User: How does this starting nanobody sit on its target, a head-tail joining protein?

Target: MITVAEIKNNLRIDYDEDDTYLEMLLGAAQLYILGSIEVTVLPDDPKTNTLVFMLVSLWYENRVPATNAIQQQVPFTITAMIHQLRGVV

Starting design: QVQLQESGGGLVQPGGSLRLSCAASGFTFSDYYMYWVRQAPEKGLEWVSTISKDGSPAIYKDSVKGRFTVSRDNAKNTLYLQMNSLKPEDAAQYYCATISYGRYSRLYRGQGTQVTVSS

The predicted pose of the binder on its target:
Amino acid sequence: MITVAEIKNNLRIDYDEDDTYLEMLLGAAQLYILGSIEVTVLPDDPKTNTLVFMLVSLWYENRVPATNAIQQQVPFTITAMIHQLRGVV
Amino acid sequence: QVQLQESGGGLVQPGGSLRLSCAASGFTFSDYYMYWVRQAPEKGLEWVSTISKDGSPAIYKDSVKGRFTVSRDNAKNTLYLQMNSLKPEDAAQYYCATISYGRYSRLYRGQGTQVTVSS
């Protein structure tokens, strides 16, 4: 399972002030994927970690300028990968 | 066993307000992040809001920011969602949820409460 530390490393975040926020986004991303593929357990598949990272990154990047910590409708790229992940389960 | 029971849904006109409640039992409520999710007919679950263990911070889907407020009362094992300025696109079955972590992440949710917005 991808961690806050791994997310921070990939986003090049070298401070701790957003750790709680990132943890909340991590949980929200997992919930989003679970609900989208209608399962109670996330697939053990490389696409799961990629999706989690993409969602957290999208939501993290959108919180600062004009939005709160919440994501809008996800881009088609994310929707397509979720559809592929449904095929694995 | 984990139990989550939502209430407070109903029929409201656009621009109206509703307050949802979620009664939790069977687990240590204060140890868990809580979530609101919703589902319109023939659609997947949509994340709405997340609240941390002690109630702050809270985060929201962009389309509900400024209109919805999530809160929790850990002494009463209850989660709340205040929904203001409701729009037709907010109509859905609303669920409170939590994720249990172990070898796999497991979703728990209640039966839901229906929110209908009509003019």
């Amino acid at each position: 399972m991808i961690t806050v530390a791994e997310i921070k490393n990939n986003l090049r975040i070298d401070y701790d002030e957003d750790d709680t926020y990132l943890e909340m986004l991590l949980g929200a991303a997992q919930l989003y994927i679970l609900g989208s593929i209608e399962v109670t357990v996330l697939p053990d598949d490389p696409k799961t970690n990629t999706l989690v990272f993409m969602l957290v990154s999208l939501w993290y990047e959108n919180r600062v300028p004009a939005t709160n910590a919440i994501q809008q409708q996800v881009p088609f790229t994310i929707t397509a990968m979720i559809h592929q992940l449904r095929g694995v389960v | 066993q984990v139990q989550l029971q939502e209430s407070g849904g109903g029929l409201v006109q656009p621009g109206g307000s509703l307050r949802l409640s979620c009664a939790a039992s069977g687990f240590t409520f204060s140890d868990y992040y809580m979530y609101w999710v919703r589902q319109a007919p023939e659609k997947g679950l949509e994340w709405v809001s997340t609240i941390s263990k002690d109630g702050s911070p809270a985060i929201y889907k962009d389309s509900v920011k400024g209109r919805f407020t999530v809160s929790r009362d850990n002494a009463k094992n209850t989660l709340y969602l205040q929904m203001n300025s409701l729009k037709p696109e907010d109509a859905a079955q609303y669920y409170c949820a939590t994720i249990s972590y172990g070898r796999y992440s497991r979703l728990y949710r209640g039966q839901g409460t229906q929110v209908t917005v009509s003019s």

Model: The binder's Y33, T50, S52, P57 and I59 surround target M24, while its Y35, V37, I99 and L107 gather around target L31. CDR3 also hydrogen-bonds to target Q30 and the backbone of T40. Numbering runs sequentially along each chain, not by an antibody scheme. All structures and effects on binding here are computed, not measured.

User: Binder I99, in CDR3, rests against target G27 and L31. If built, would the I99T variant beat the starting design?

Model: Probably not; it is predicted to fall short. No reliable pose emerges, but smaller, polar threonine may cover this nonpolar patch poorly.

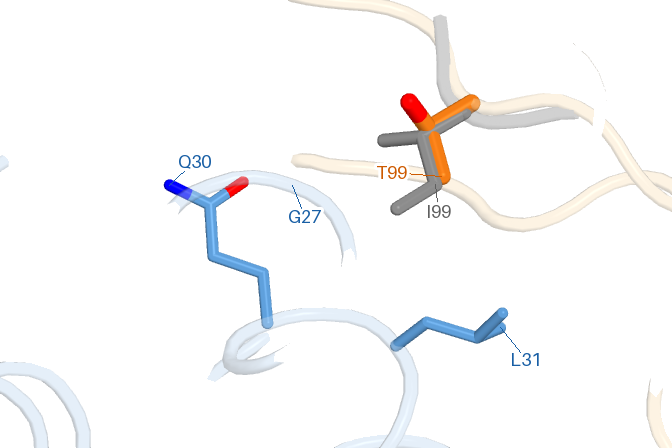
I99T laid onto the earlier pose, with the old side chain gray, the new one orange, and target G27, Q30 and L31 blue. Throughout, dashed lines are the polar contacts of just the one model drawn; the text goes by what most predictions agree on, which may be fewer bonds.

User: Binder S105, in CDR3, hydrogen-bonds to target Q30. How does S105L affect recognition?

Model: Predicted recognition suffers. The new contacts are uncertain; leucine gives up the hydroxyl and may be the wrong shape to compensate.

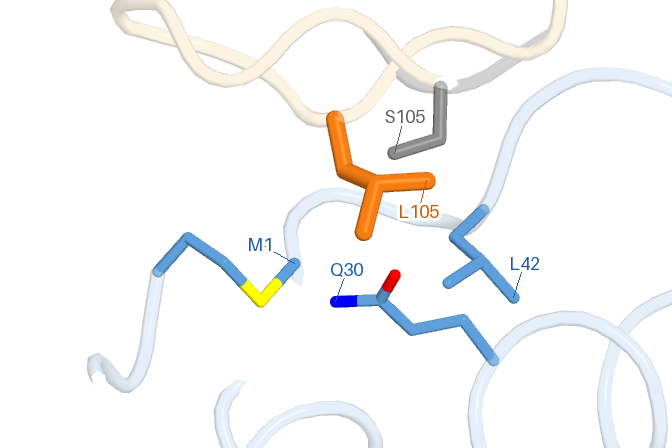
S105L beside target M1, Q30 and L42.

User: Binder Y35 in CDR1 meets target G27 and L31, and S52 in CDR2 meets target M24. Do Y35M and S52M together make it stick better?

Model: No, modelled binding is worse, with no dependable pose. Losing the ring or crowding M24 could each be responsible.

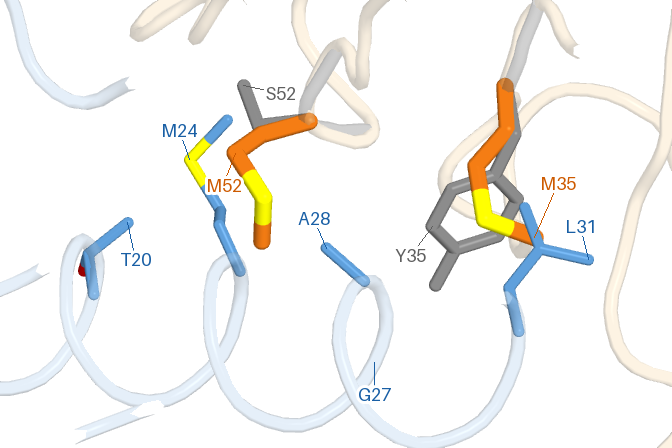
Y35M and S52M laid onto the earlier pose, near target M24, G27 and L31.

User: Binder Y33, in CDR1, lies against target E23 and M24 and hydrogen-bonds to E23. What would you expect from Y33N?

Model: Expect weaker binding. The geometry is unresolved, but asparagine is probably too short to do both jobs.

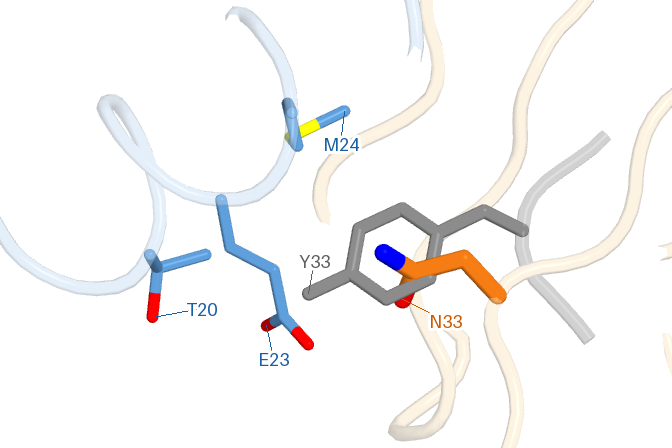
Y33N beside target T20, E23 and M24.

User: In CDR3, I99 touches target G27 and L31, while L107 touches target L31 and pairs backbones with T40. Do I99L and L107W raise, lower or preserve binding?

Model: They raise predicted binding, giving a new best design so far. L99 meets target G27 and Q30, and W107 spans target L31 and L34. Elsewhere, binder W47, I59 and Y60 gain contacts with target Q72, I70 and N68 respectively, while I59 leaves target L25 and Y104 leaves target V41. The binder may settle differently, but neither edit can take the credit alone.

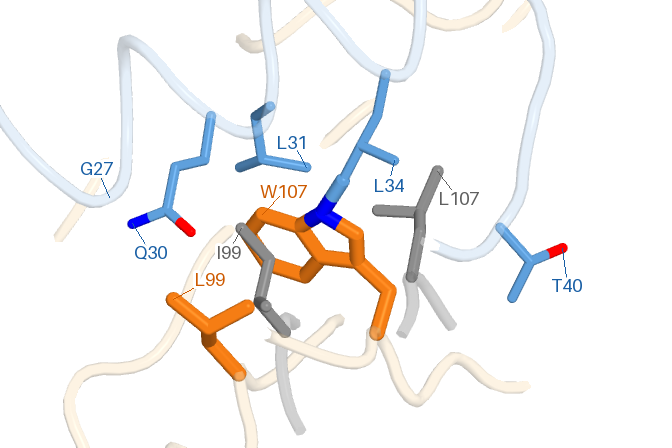
I99L and L107W among target G27, Q30, L31, L34 and T40.

User: With those two carried forward, would P57W beat the best design so far? This CDR2 proline sits on target T20 and M24.

Model: It is predicted to fall far short, with no clear placement. Tryptophan may be too bulky, and the loop may need proline's rigidity.

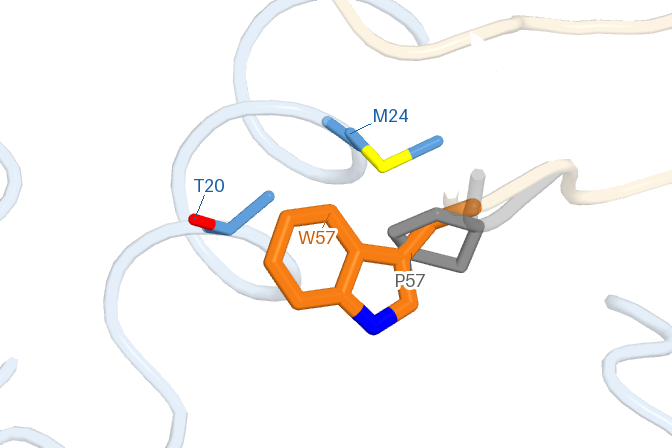
P57W laid onto the earlier pose, near target T20 and M24.

User: Binder Y33 holds target E23 and M24, and W107 covers target L31 and L34. How do Y33N and W107L affect recognition?

Model: Recognition suffers in the prediction, and the pose is uncertain. Y33N is already unfavorable alone, so this says little about W107L.

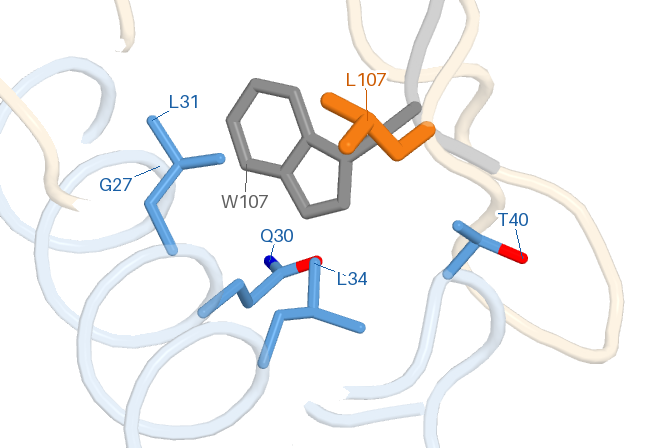
The W107L edit of this pair, near target L31, L34 and T40.

User: Binder I59, in CDR2, nestles among target Y21, M24, N68 and I70. Does I59Y help it stick, paired with W107L beside target L31 and L34?

Model: No, computed binding is far worse, without a trustworthy pose. Tyrosine may overfill isoleucine's niche, though the edits' effects cannot be separated.

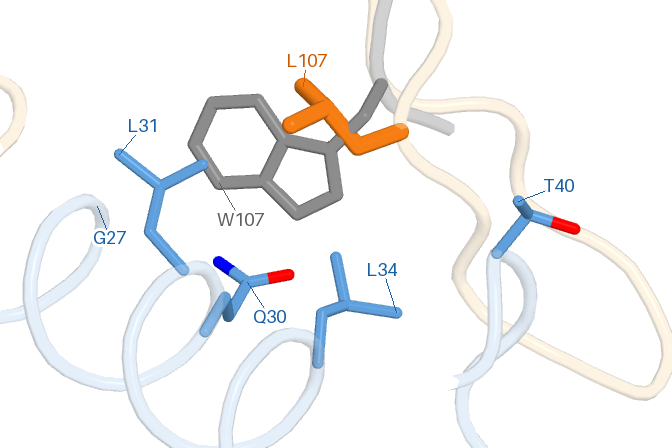
W107L, the partner edit of I59Y, near target L31, L34 and T40.

User: Binder A58, in CDR2, only grazes target M24 and N68. What should I expect from A58T?

Model: Expect roughly unchanged binding, so alanine stays. Threonine is just as peripheral, which probably explains the tolerance, although binder Y104 loses a hydrogen bond to target D44.

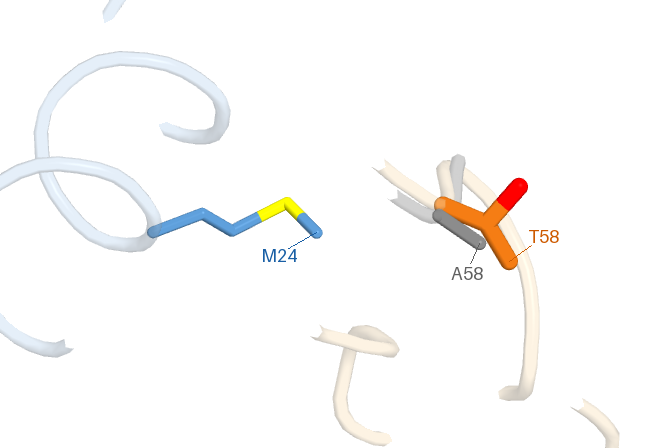
A58T beside target M24.

User: Binder T50, in CDR2, presses on target M24. Does T50M raise, lower or preserve binding?

Model: It lowers predicted binding sharply. No convincing pose is available, but long methionine may not fit so close to the target helix.

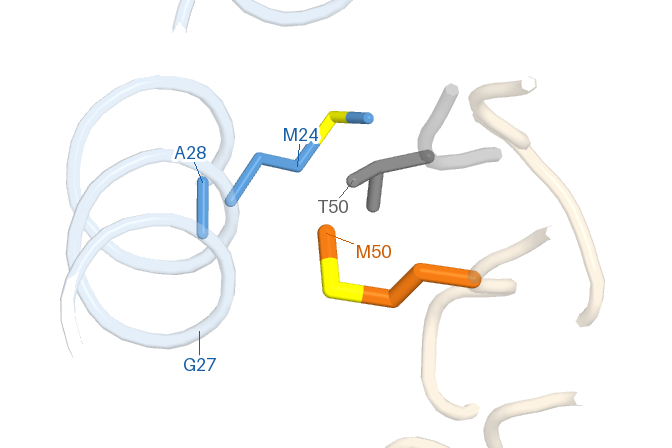
T50M beside target M24, G27 and A28.

User: Binder W107 covers target L31 and L34. Would a W107R variant beat the best design so far?

Model: Probably not; it is modelled as far weaker. Its contacts are unclear, but a charge beside two leucines is likely costly.

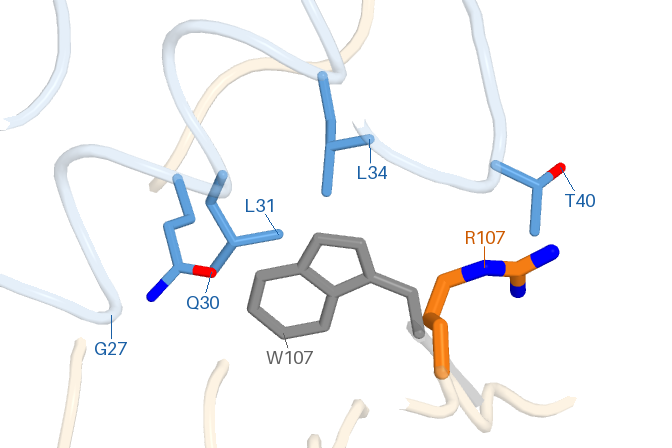
W107R laid onto the earlier pose, near target L31, L34 and T40.

User: Binder S105 still hydrogen-bonds to target Q30. What does S105V do to recognition?

Model: Predicted recognition improves, making this the best design so far. V105 touches target M1 and L42 and forms a backbone hydrogen bond with L42. Binder Y101 gains contact with target M1 and Q30, hydrogen-bonding to the latter, while Y104 lets go of target D44. Compact, beta-branched valine favors an extended backbone, which may explain why it fares better than leucine, though that variant has a different background.

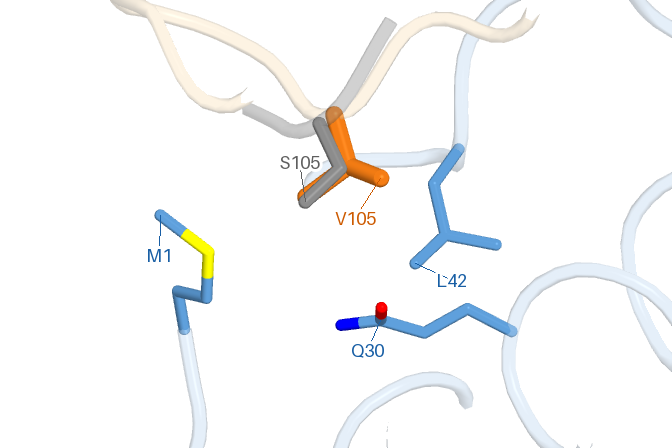
S105V beside target M1, Q30 and L42.

User: Keeping V105, does S52F make the binder stick better? The serine lies against target M24.

Model: No, predicted binding is far worse. The pose is unresolved; a rigid ring probably lacks room beside M24.

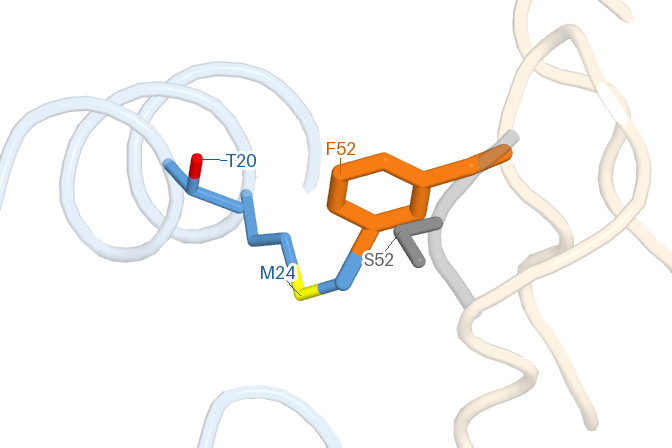
S52F beside target T20 and M24.

User: Binder W107 now touches target L31, L34 and T40, and hydrogen-bonds to the backbones of V39 and T40. What would you expect from W107L alone?

Model: Expect stronger binding; this becomes the best design so far. The restored leucine keeps only the T40 contact and backbone bond, so the contacts do not explain the gain. It does suggest that the earlier pairs containing W107L suffer from their other edits, although they also lack V105.

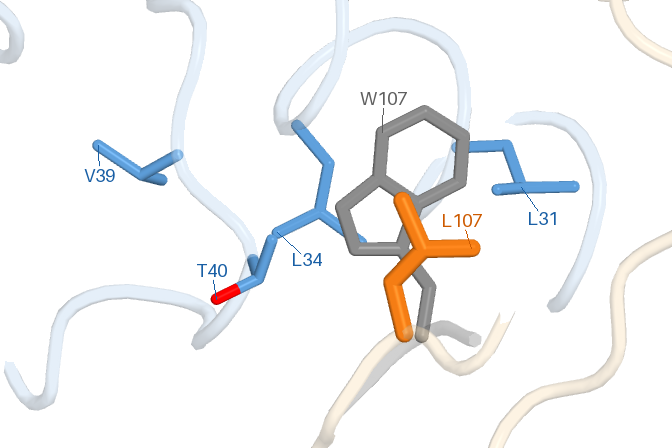
W107L beside target L31, L34, V39 and T40.

User: Binder Y33 bonds to target E23, and both Y33 and S52 touch target M24. With L107 restored, do Y33H and S52R raise, lower or preserve binding?

Model: They lower computed binding. H33 keeps the E23 bond but loses M24, while R52 touches target T20 and M24 and forms a salt bridge with E23. Binder P57 loses target T20 and M24, W47 loses target Q72, and L45 gains target G35. The salt bridge may not repay the lost packing, but neither edit is isolated.

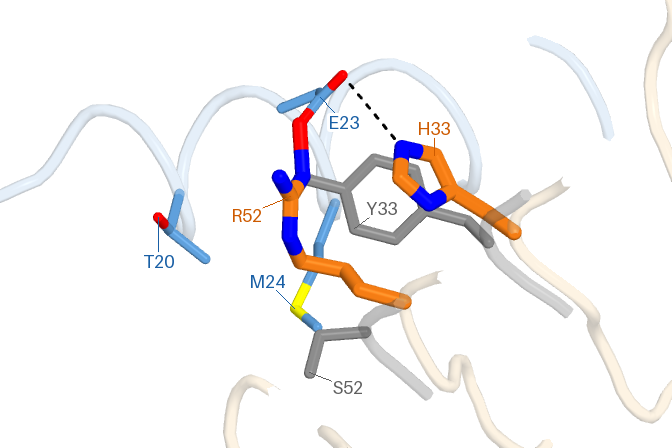
Y33H and S52R beside target T20, E23 and M24.

User: Binder Y101, in CDR3, leans on target Q30 and hydrogen-bonds to it. Would Y101N beat the best design so far?

Model: Probably not; they are predicted to be even, so tyrosine stays. N101 makes no consistent target contact, suggesting that this Q30 interaction is dispensable.

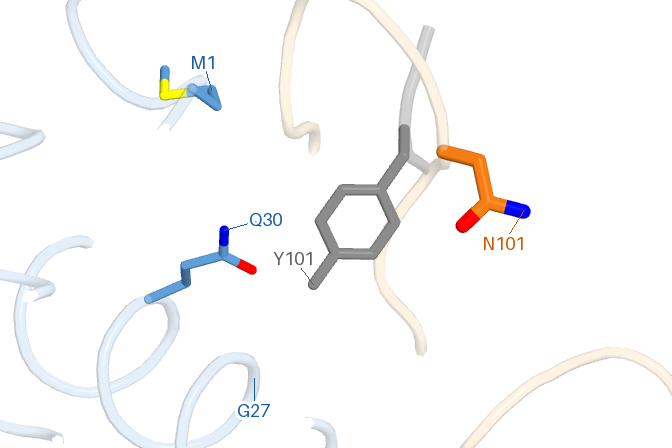
Y101N beside target M1, G27 and Q30.

User: Binder I51, in CDR2, just brushes target M24. How does I51V affect recognition?

Model: Modelled recognition looks essentially the same, and the edit is not kept. Valine is equally marginal to the interface, probably why it matters little, though binder P57 loses its M24 contact.

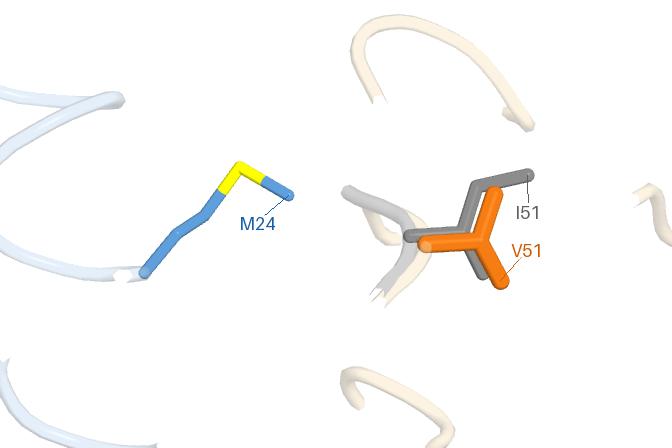
I51V beside target M24.

User: In CDR3, Y104 touches target V41 and D44, and R106 touches V41. Do Y104K and R106W make the binder stick better?

Model: No, predicted binding stays roughly where it is, and neither edit is kept. Both new residues touch V41, while the D44 contact disappears. These positions may be exposed enough to accept varied side chains.

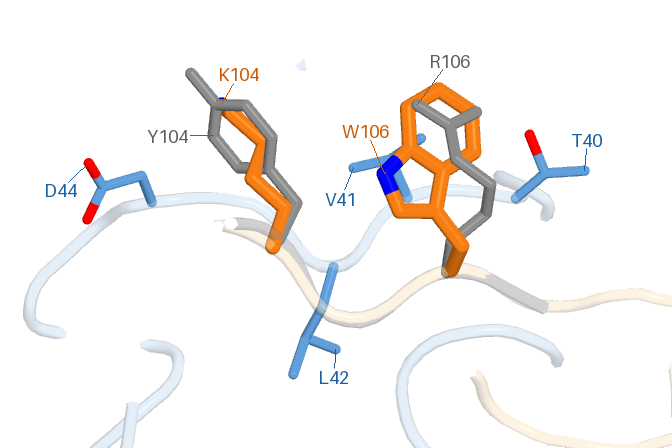
Y104K and R106W beside target T40, V41, L42 and D44.

User: Which design is best overall?

Model: The one carrying I99L and S105V: QVQLQESGGGLVQPGGSLRLSCAASGFTFSDYYMYWVRQAPEKGLEWVSTISKDGSPAIYKDSVKGRFTVSRDNAKNTLYLQMNSLKPEDAAQYYCATLSYGRYVRLYRGQGTQVTVSS

It is predicted to bind far better than the start, with moderate confidence in the modelled interface.

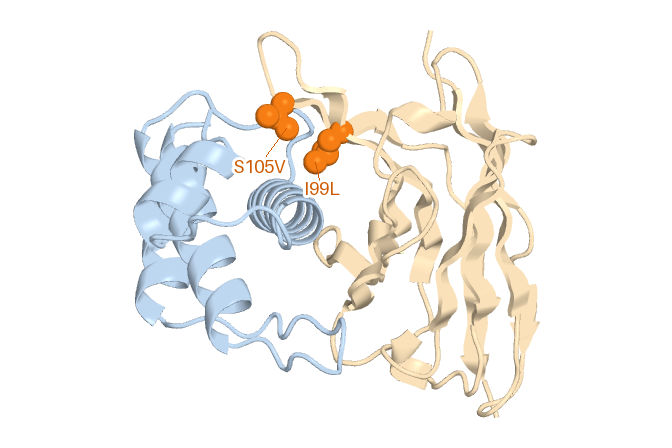
The final complex, with the target pale blue, the binder pale orange, and the I99L and S105V side chains as orange spheres.

User: What does this target want from a binder?

Model: The predictions favor closely fitted, largely nonpolar cover for its helical surface. Around target M24, that means binder Y33, which also bonds to target E23, with compact T50, S52, P57 and I59. Over target G27 and L31, it means binder Y35 and an aliphatic residue at 99, although leucine's advantage there is never isolated.

They also favor backbone pairing with the target's loops. Binder V105 pairs with target L42 and L107 with target T40, and leucine outdoes tryptophan at 107 once V105 is present. In the framework, Y60 and D62 pair with the target's N68 to I70 stretch, though no variant edits them.

Binder positions 51, 58, 101, 104 and 106 tolerate the edits tried without predicted gain. The predictions argue against bulk around target M24, asparagine at 33, threonine at 99, leucine at 105 and a positive charge at 107.